# Fitting a two-helix surface to a bacterial regulator

The target is a post-transcriptional regulator from Bacillales, or possibly one domain of it: MSEKELMRCIEDLCNIKAEEFRMYGYENVTGEQIWACVSENYRRGWPRLNRLVNDIMSLKANRFMNWLMLSVYKD

The starting design is a minibinder of 76 residues: NEDEGLTEEEREERFLRGLKELMPPKEKALARAREIRDELRRRGASEEAIEQAIRLARKILEVFDRLILALAAENA

Predicted structure:
């Protein structure tokens, strides 16, 4: 399995999570925003695949919305 | 033959451990998709909305199959 296929899987997970949030009524959520939120914790190093998957799939809407609000103020 | 002193048994054990760690997030994601489908049905949502929830579950299954293949390749 290539590194490109792994990145494609990560992108798909983020898009799945964005879809979930949109179905709960959180409009305009994108997979790119999900990735930006989750990967902020990875500045110190890339996690193992299993932690990465769990971080994306377990992201809660209130935590994501709090991050989104803070990122607007962090210009 | 073997990757830096790892035996075939050690590589197999790493794969199985990784697989066990992937199952909880997969199961939770599928459960969440089912909850969305059931809530949409209960509210009388459109057939298209319900189908989107079912398609979400299929996307989850497909992505986790690909992740398992990636894990297998790393431990082969």
């Amino acid at each position: 399995m290539s590194e490109k296929e792994l990145m494609r899987c990560i992108e798909d997970l983020c898009n799945i999570k964005a879809e979930e949030f949109r179905m709960y009524g959180y409009e305009n959520v994108t997979g790119e925003q999900i990735w930006a939120c989750v990967s902020e914790n990875y500045r110190r190093g890339w996690p193992r695949l299993n932690r990465l998957v769990n971080d994306i799939m377990s992201l809660k809407a209130n935590r994501f919305m709090n991050w989104l609000m803070l990122s607007v103020y962090k210009d | 033959n073997e990757d830096e002193g790892l035996t075939e048994e050690e590589r197999e054990e790493r794969f199985l451990r990784g697989l066990k760690e992937l199952m909880p997030p997969k199961e939770k994601a599928l459960a969440r998709a089912r909850e969305i489908r059931d809530e949409l049905r209960r509210r009388g949502a459109s057939e298209e909305a319900i189908e989107q929830a079912i398609r979400l579950a299929r996307k989850i299954l497909e992505v986790f199959d690909r992740l398992i293949l990636a894990l297998a390749a790393e431990n082969a």

The site is mostly helical. One stretch of the target presents Cys9, Leu13, Ile16 and Met23 among several acidic residues, while another runs from Arg48 to Ser58. The binder lays two helices across them.

All structures and binding effects described here are computed predictions, not measurements. Each round makes one edit to the binder and compares it with the baseline, the best design so far. Only an edit that improves on the baseline is carried forward.

## Small residues facing the target

Does alanine 53 to glycine leave binding better or worse than the baseline? Far worse, by prediction. Both residues only graze target Met23, so direct contact explains little. Glycine makes a backbone more flexible and may unsettle the binder's second helix, where Leu67 loses its contact with target Leu13.

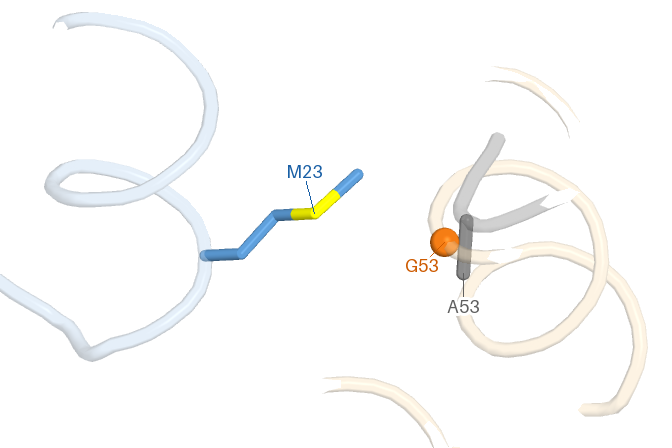
Alanine 53 to glycine near target Met23, with the old side chain in gray, the new in orange and target residues in blue. Here and below, any dashes link polar atoms that lie close in one sampled model; the text follows the consensus of the predictions, so the two can differ.

Would one expect glycine 18 to histidine to weaken binding? Yes, weaker binding is expected. The glycine backbone forms a hydrogen bond with target Asn50, whereas histidine finds no lasting contact. Its ring is probably too bulky for such a close approach.

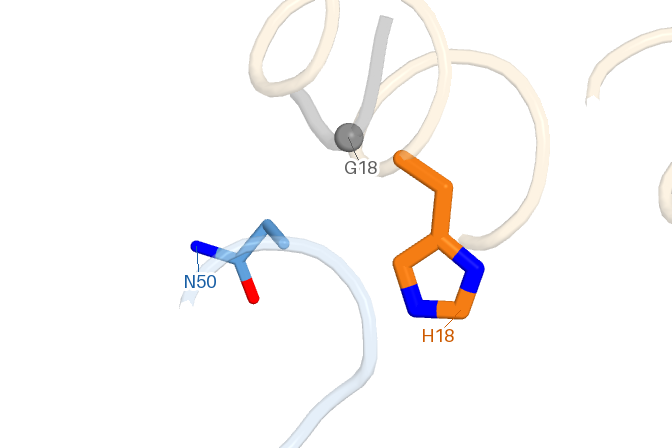
Glycine 18 to histidine, beside target Asn50.

## Along the binder's first helix

What's the call on proline 25 to threonine: keep, cut or indifferent? Keep, since predicted binding improves. Proline rests against target Val53 alone. Threonine preserves that contact, extends to target Asn54 and Met57, and forms a hydrogen bond with Asn54. The broader packing may be what helps, along with removing a proline from a helix. Thr25 joins the baseline.

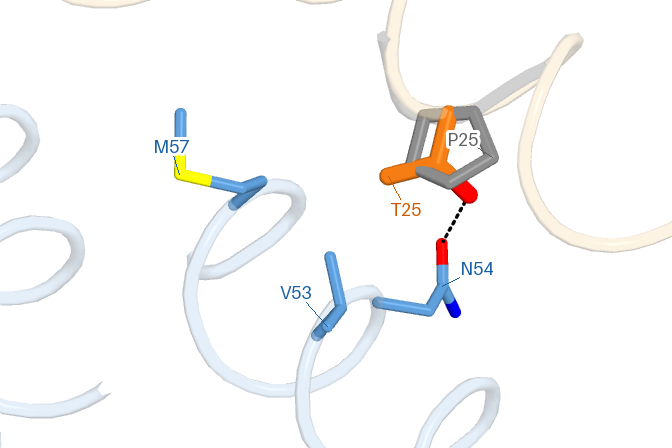
Proline 25 to threonine, with target Val53, Asn54 and Met57.

What is the effect of leucine 22 to glutamine on binding? Strongly negative, in the model. Leucine lies against target Val53, but glutamine holds no stable contact. The binder shifts, and its Glu21 lets go of target Asn50. A polar amide seems a poor partner for the target's hydrophobic valine.

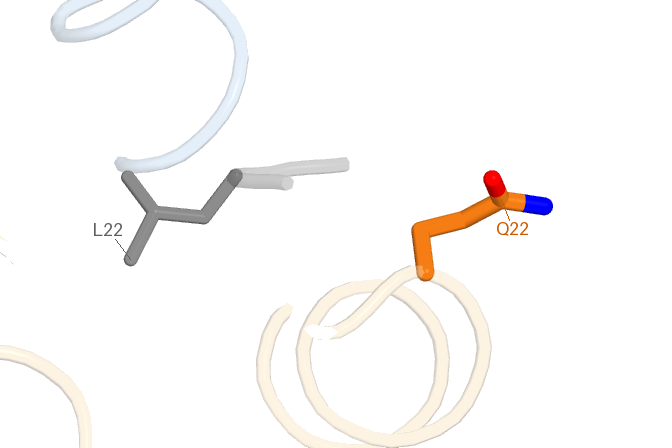
Leucine 22 to glutamine, with the old binder overlaid on the edited one and no target residues drawn.

What does arginine 32 to tyrosine do to affinity? It sharply reduces the predicted affinity. Arginine forms a salt bridge with target Glu20 and a hydrogen bond to the backbone of target Met57. Tyrosine gives up both and leans against target Met57 and Ser58. Linking the two stretches of the site appears to outweigh any repulsion between the arginine and nearby target Lys17.

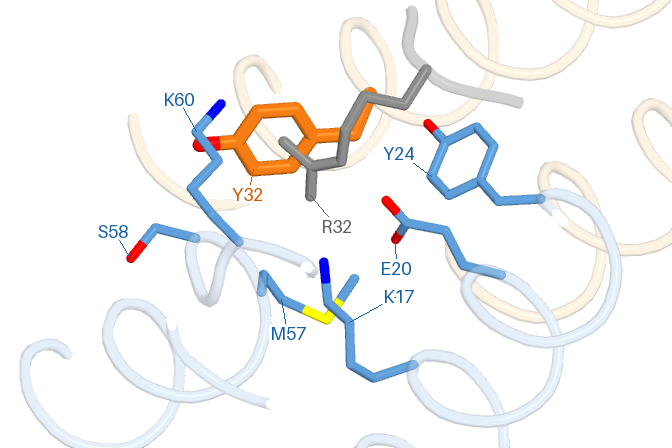
Arginine 32 to tyrosine, among target residues including Lys17, Glu20, Met57 and Ser58.

## The hydrophobic face of the second helix

After isoleucine 60 to threonine, does the binder hold on more or less tightly? Much less tightly, the prediction says. Isoleucine sits against target Ile16, which the smaller, polar threonine hardly reaches. Binder Val63 loses Ile16 too, suggesting that this hydrophobic patch loosens as a whole.

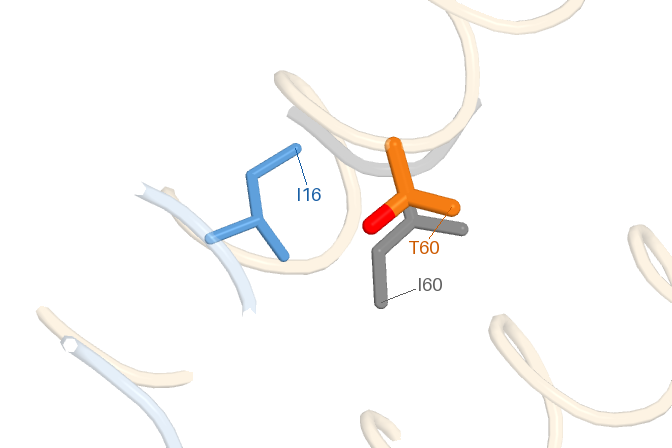
Isoleucine 60 to threonine, next to target Ile16.

Is binding better or worse with isoleucine 60 to valine? It is predicted to be worse. Valine still meets target Ile16, and the binder even gains contacts elsewhere, so the contacts do not explain the drop. With one carbon fewer, valine may simply fill the space less well.

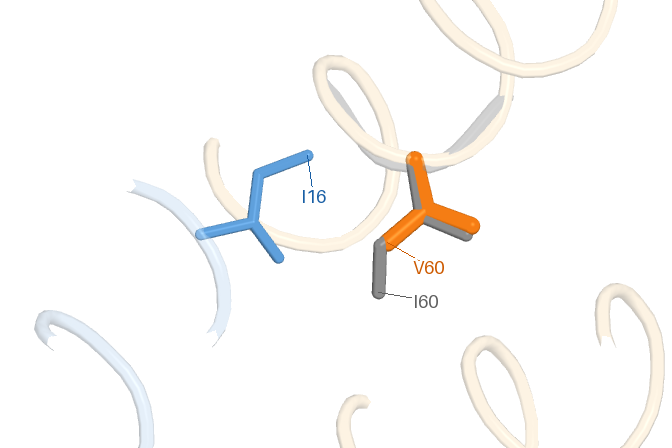
Isoleucine 60 to valine, next to target Ile16.

Should we anticipate weaker binding from leucine 56 to glycine? Yes, the modelled binding is much weaker. Leucine spans target Ile16, Glu19 and Glu20, while glycine keeps none of these contacts, and binder Val63 also slips off Ile16. Both the missing side chain and a more flexible helix could contribute.

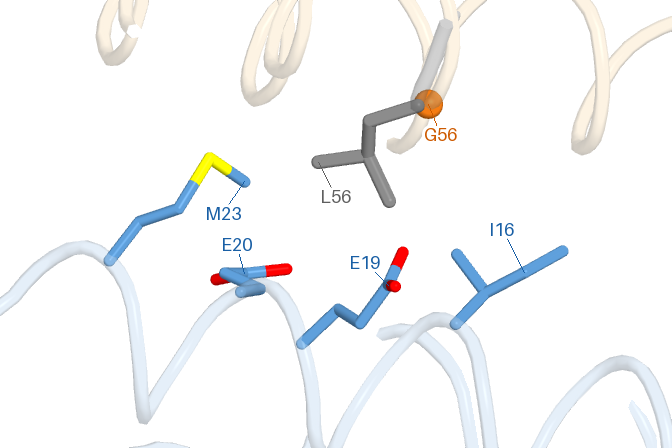
Leucine 56 to glycine, with target Ile16, Glu19, Glu20 and Met23.

Is leucine 67 to tryptophan one to keep, cut or shrug at? Cut, because predicted binding falls steeply. Leucine nestles among target Cys9, Leu13, Leu49 and Val53. Tryptophan finds no consistent partner, and the binder sits differently on the target. The double ring is likely too large for this hollow.

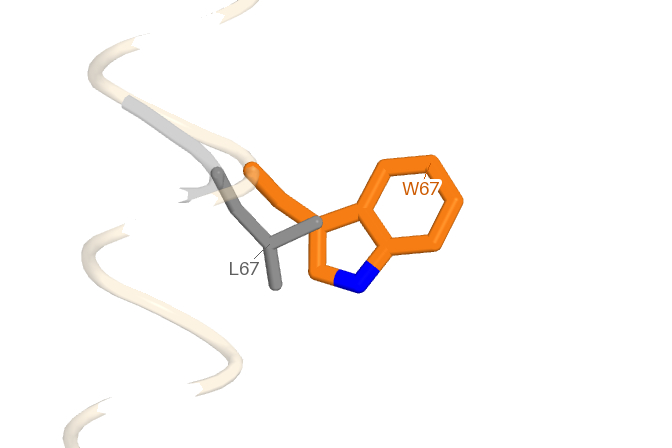
Leucine 67 to tryptophan, with the old binder overlaid on the edited one and no target residues drawn.

What effect does leucine 67 to tyrosine have? A very negative one on computed binding. The binder can no longer be placed on the target with confidence, so there are no reliable contacts to compare with leucine's. The result is consistent with a pocket too tight for large aromatic rings.

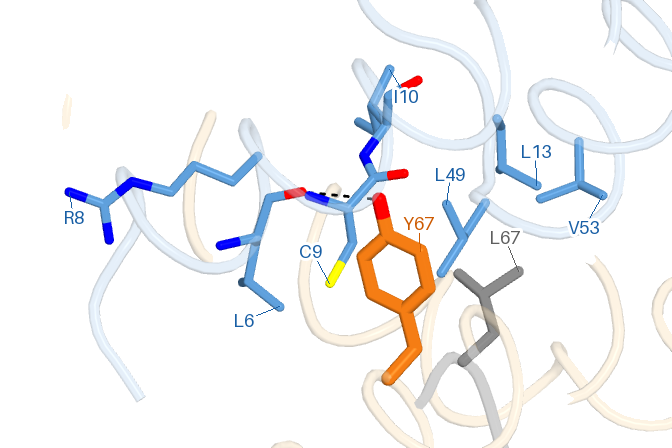
Leucine 67 to tyrosine, with target residues including Cys9, Leu13, Leu49 and Val53.

## Near Asn50 and the amino terminus of the target

What does glycine 18 to serine do to affinity? It leaves the predicted affinity about where it was. The backbone hydrogen bond to target Asn50 gives way to a glancing touch, while binder Leu71 picks up target Leu49. A small side chain seems tolerable where histidine is not, but the baseline keeps glycine.

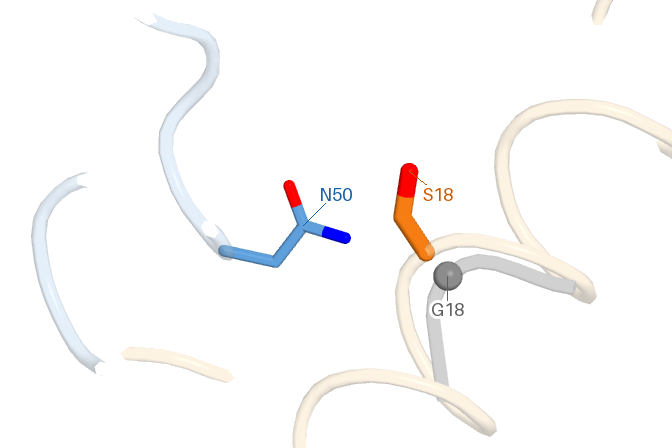
Glycine 18 to serine, beside target Asn50.

After alanine 70 to isoleucine, is the grip tighter or looser? Tighter, as modelled. Alanine touches target Met1, whereas isoleucine settles against target Glu5 and Leu6. Nearby, binder Leu71 takes over the contact with target Leu49 from binder Leu67. The larger hydrophobic side chain probably covers this end of the target helix better, and Ile70 enters the baseline.

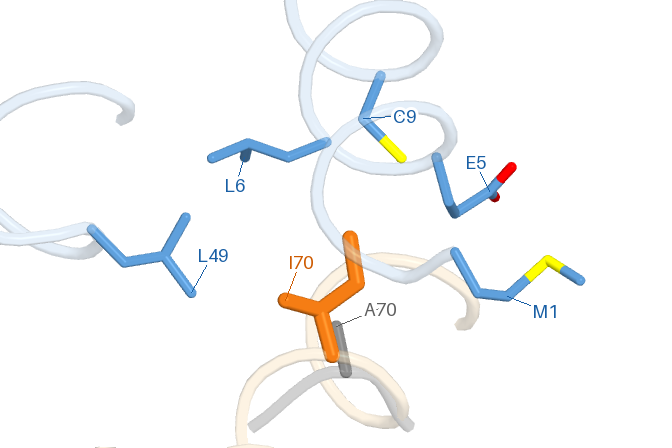
Alanine 70 to isoleucine, with target Met1, Glu5, Leu6, Cys9 and Leu49.

## Between target Ile16 and Leu49

Does the isoleucine 60 to arginine variant bind better or worse than this baseline? Far worse, according to the prediction. Arginine retains target Ile16, reaches target Met57 and adds a salt bridge to target Glu20. Elsewhere, though, binder Gly18 and Glu21 lose their hydrogen bonds to target Asn50, as does Thr25 to target Asn54. Making room for the long, charged side chain may pull the first helix out of alignment.

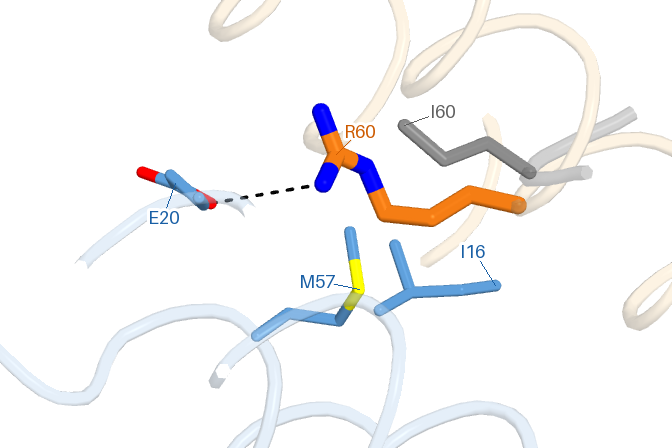
Isoleucine 60 to arginine, with target Ile16, Glu20 and Met57.

Would one expect leucine 67 to isoleucine to bind less well? No, comparable binding is expected. Isoleucine keeps leucine's contacts with target Cys9, Leu13 and Val53 and adds Leu49. The pocket appears to accept either branching pattern at this size. Leucine stays.

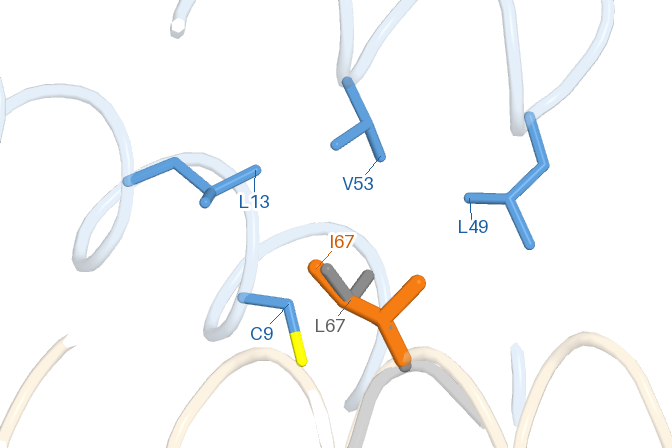
Leucine 67 to isoleucine, among target Cys9, Leu13, Leu49 and Val53.

Keep, cut or indifferent for leucine 71 to alanine? Cut, as computed binding worsens. Leucine rests on target Leu49, which alanine only brushes, and binder Gly18 and Glu21 lose their hydrogen bonds to target Asn50. The longer side chain may brace this corner of the interface.

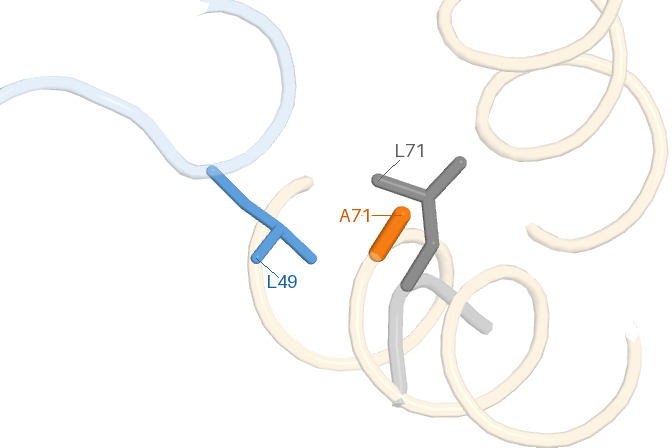
Leucine 71 to alanine, near target Leu49.

What is the predicted effect of leucine 56 to asparagine? Neutral. Like leucine, asparagine lies against target Ile16, Glu19 and Met23, and it adds a hydrogen bond to the Ile16 backbone. That may offset losing its contact with target Glu20 and the salt bridge from binder Lys59 to target Glu19. The baseline retains leucine.

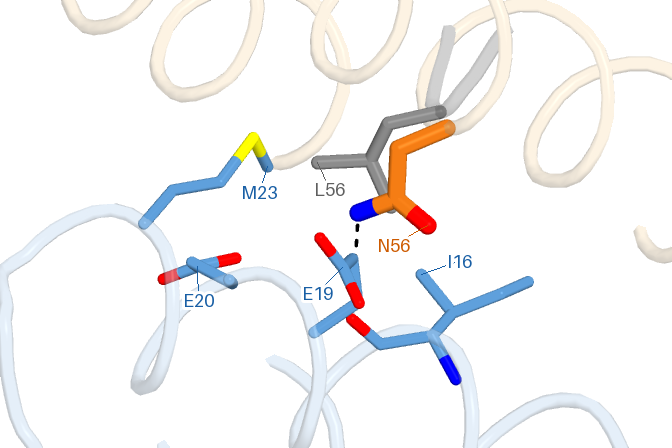
Leucine 56 to asparagine, with target Ile16, Glu19, Glu20 and Met23.

What happens to affinity with valine 63 to tyrosine? The modelled affinity drops a long way. Valine fits against target Cys9, Leu13 and Ile16, but tyrosine makes no lasting contact. The binder moves, separating its Ile60 from target Ile16 and breaking the salt bridge from its Arg66 to target Glu5. The ring probably acts as a wedge.

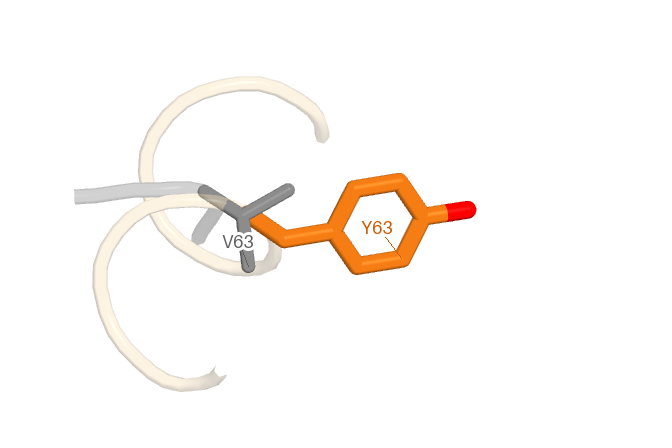
Valine 63 to tyrosine, with the old binder overlaid on the edited one and no target residues drawn.

After leucine 71 to glutamate, does the binder cling more or less firmly? Much less firmly, the model suggests. Leucine's packing against target Leu49 becomes faint contact with target Arg48, Leu49 and Asn50, and binder Gly18 loses its hydrogen bond. No salt bridge from the new glutamate to Arg48 appears, so a charge beside the hydrophobic Leu49 likely carries a cost with little in return.

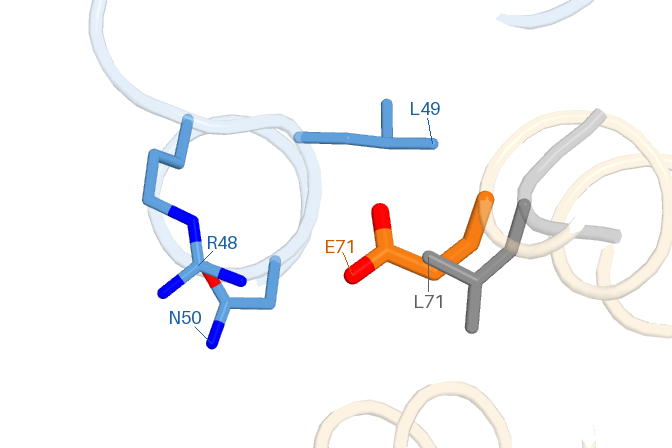
Leucine 71 to glutamate, with target Arg48, Leu49 and Asn50.

## Beside target Asn54 and Met57

With threonine 25 to valine, how does the binder's hold on the target compare with the baseline's? The two are predicted to bind about equally well. Valine has much the same shape but no hydroxyl. It keeps the packing against target Asn54 and Met57 while losing Val53 and the hydrogen bond, which suggests that shape matters more here than that bond. Threonine stays.

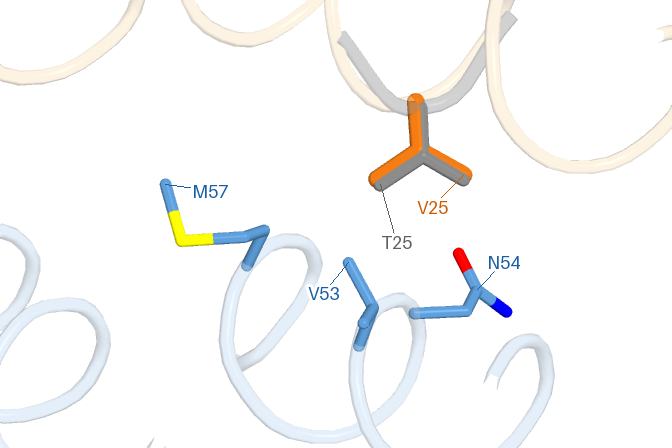
Threonine 25 to valine, with target Val53, Asn54 and Met57.

## The interface as a whole

The best design carries two edits, proline 25 to threonine and alanine 70 to isoleucine. It is predicted to bind better than the starting design, and its interface is modelled with confidence.

Its sequence is: NEDEGLTEEEREERFLRGLKELMPTKEKALARAREIRDELRRRGASEEAIEQAIRLARKILEVFDRLILILAAENA

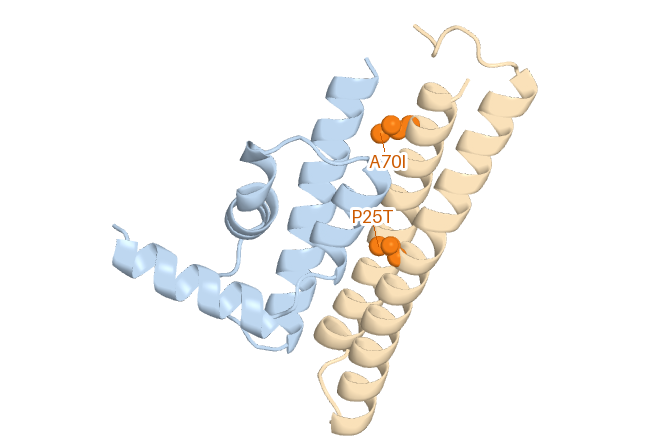
The whole final complex, with the target in pale blue, the binder in pale orange and the side chains of binder Thr25 and Ile70 as orange spheres.

The predictions favor a closely fitted row of aliphatic side chains on the binder's second helix. Ile60, Val63 and Leu67 together cover target Cys9, Leu13, Ile16 and Val53. Position 60 prefers isoleucine even to valine, while position 67 takes leucine or isoleucine. Further along, Ile70 and Leu71 both fare better than alanine, reaching target Leu6 and Leu49 respectively. Position 56 appears to need enough side chain to meet target Ile16 and Glu19, and either leucine or asparagine serves.

On the binder's first helix, the predictions favor glycine or serine at 18, leucine at 22 against target Val53, and a compact branched residue, threonine or valine, at 25. Arginine suits position 32, where it links target Glu20 to the backbone of target Met57.

The choices to avoid, by these predictions, are large rings at binder positions 18, 32, 63 and 67, glycine at 53 and 56, and polar or charged replacements at 22, 60 and 71. Even a new salt bridge can come with weaker predicted binding, so each edit is best judged by how both helices sit on the target afterward.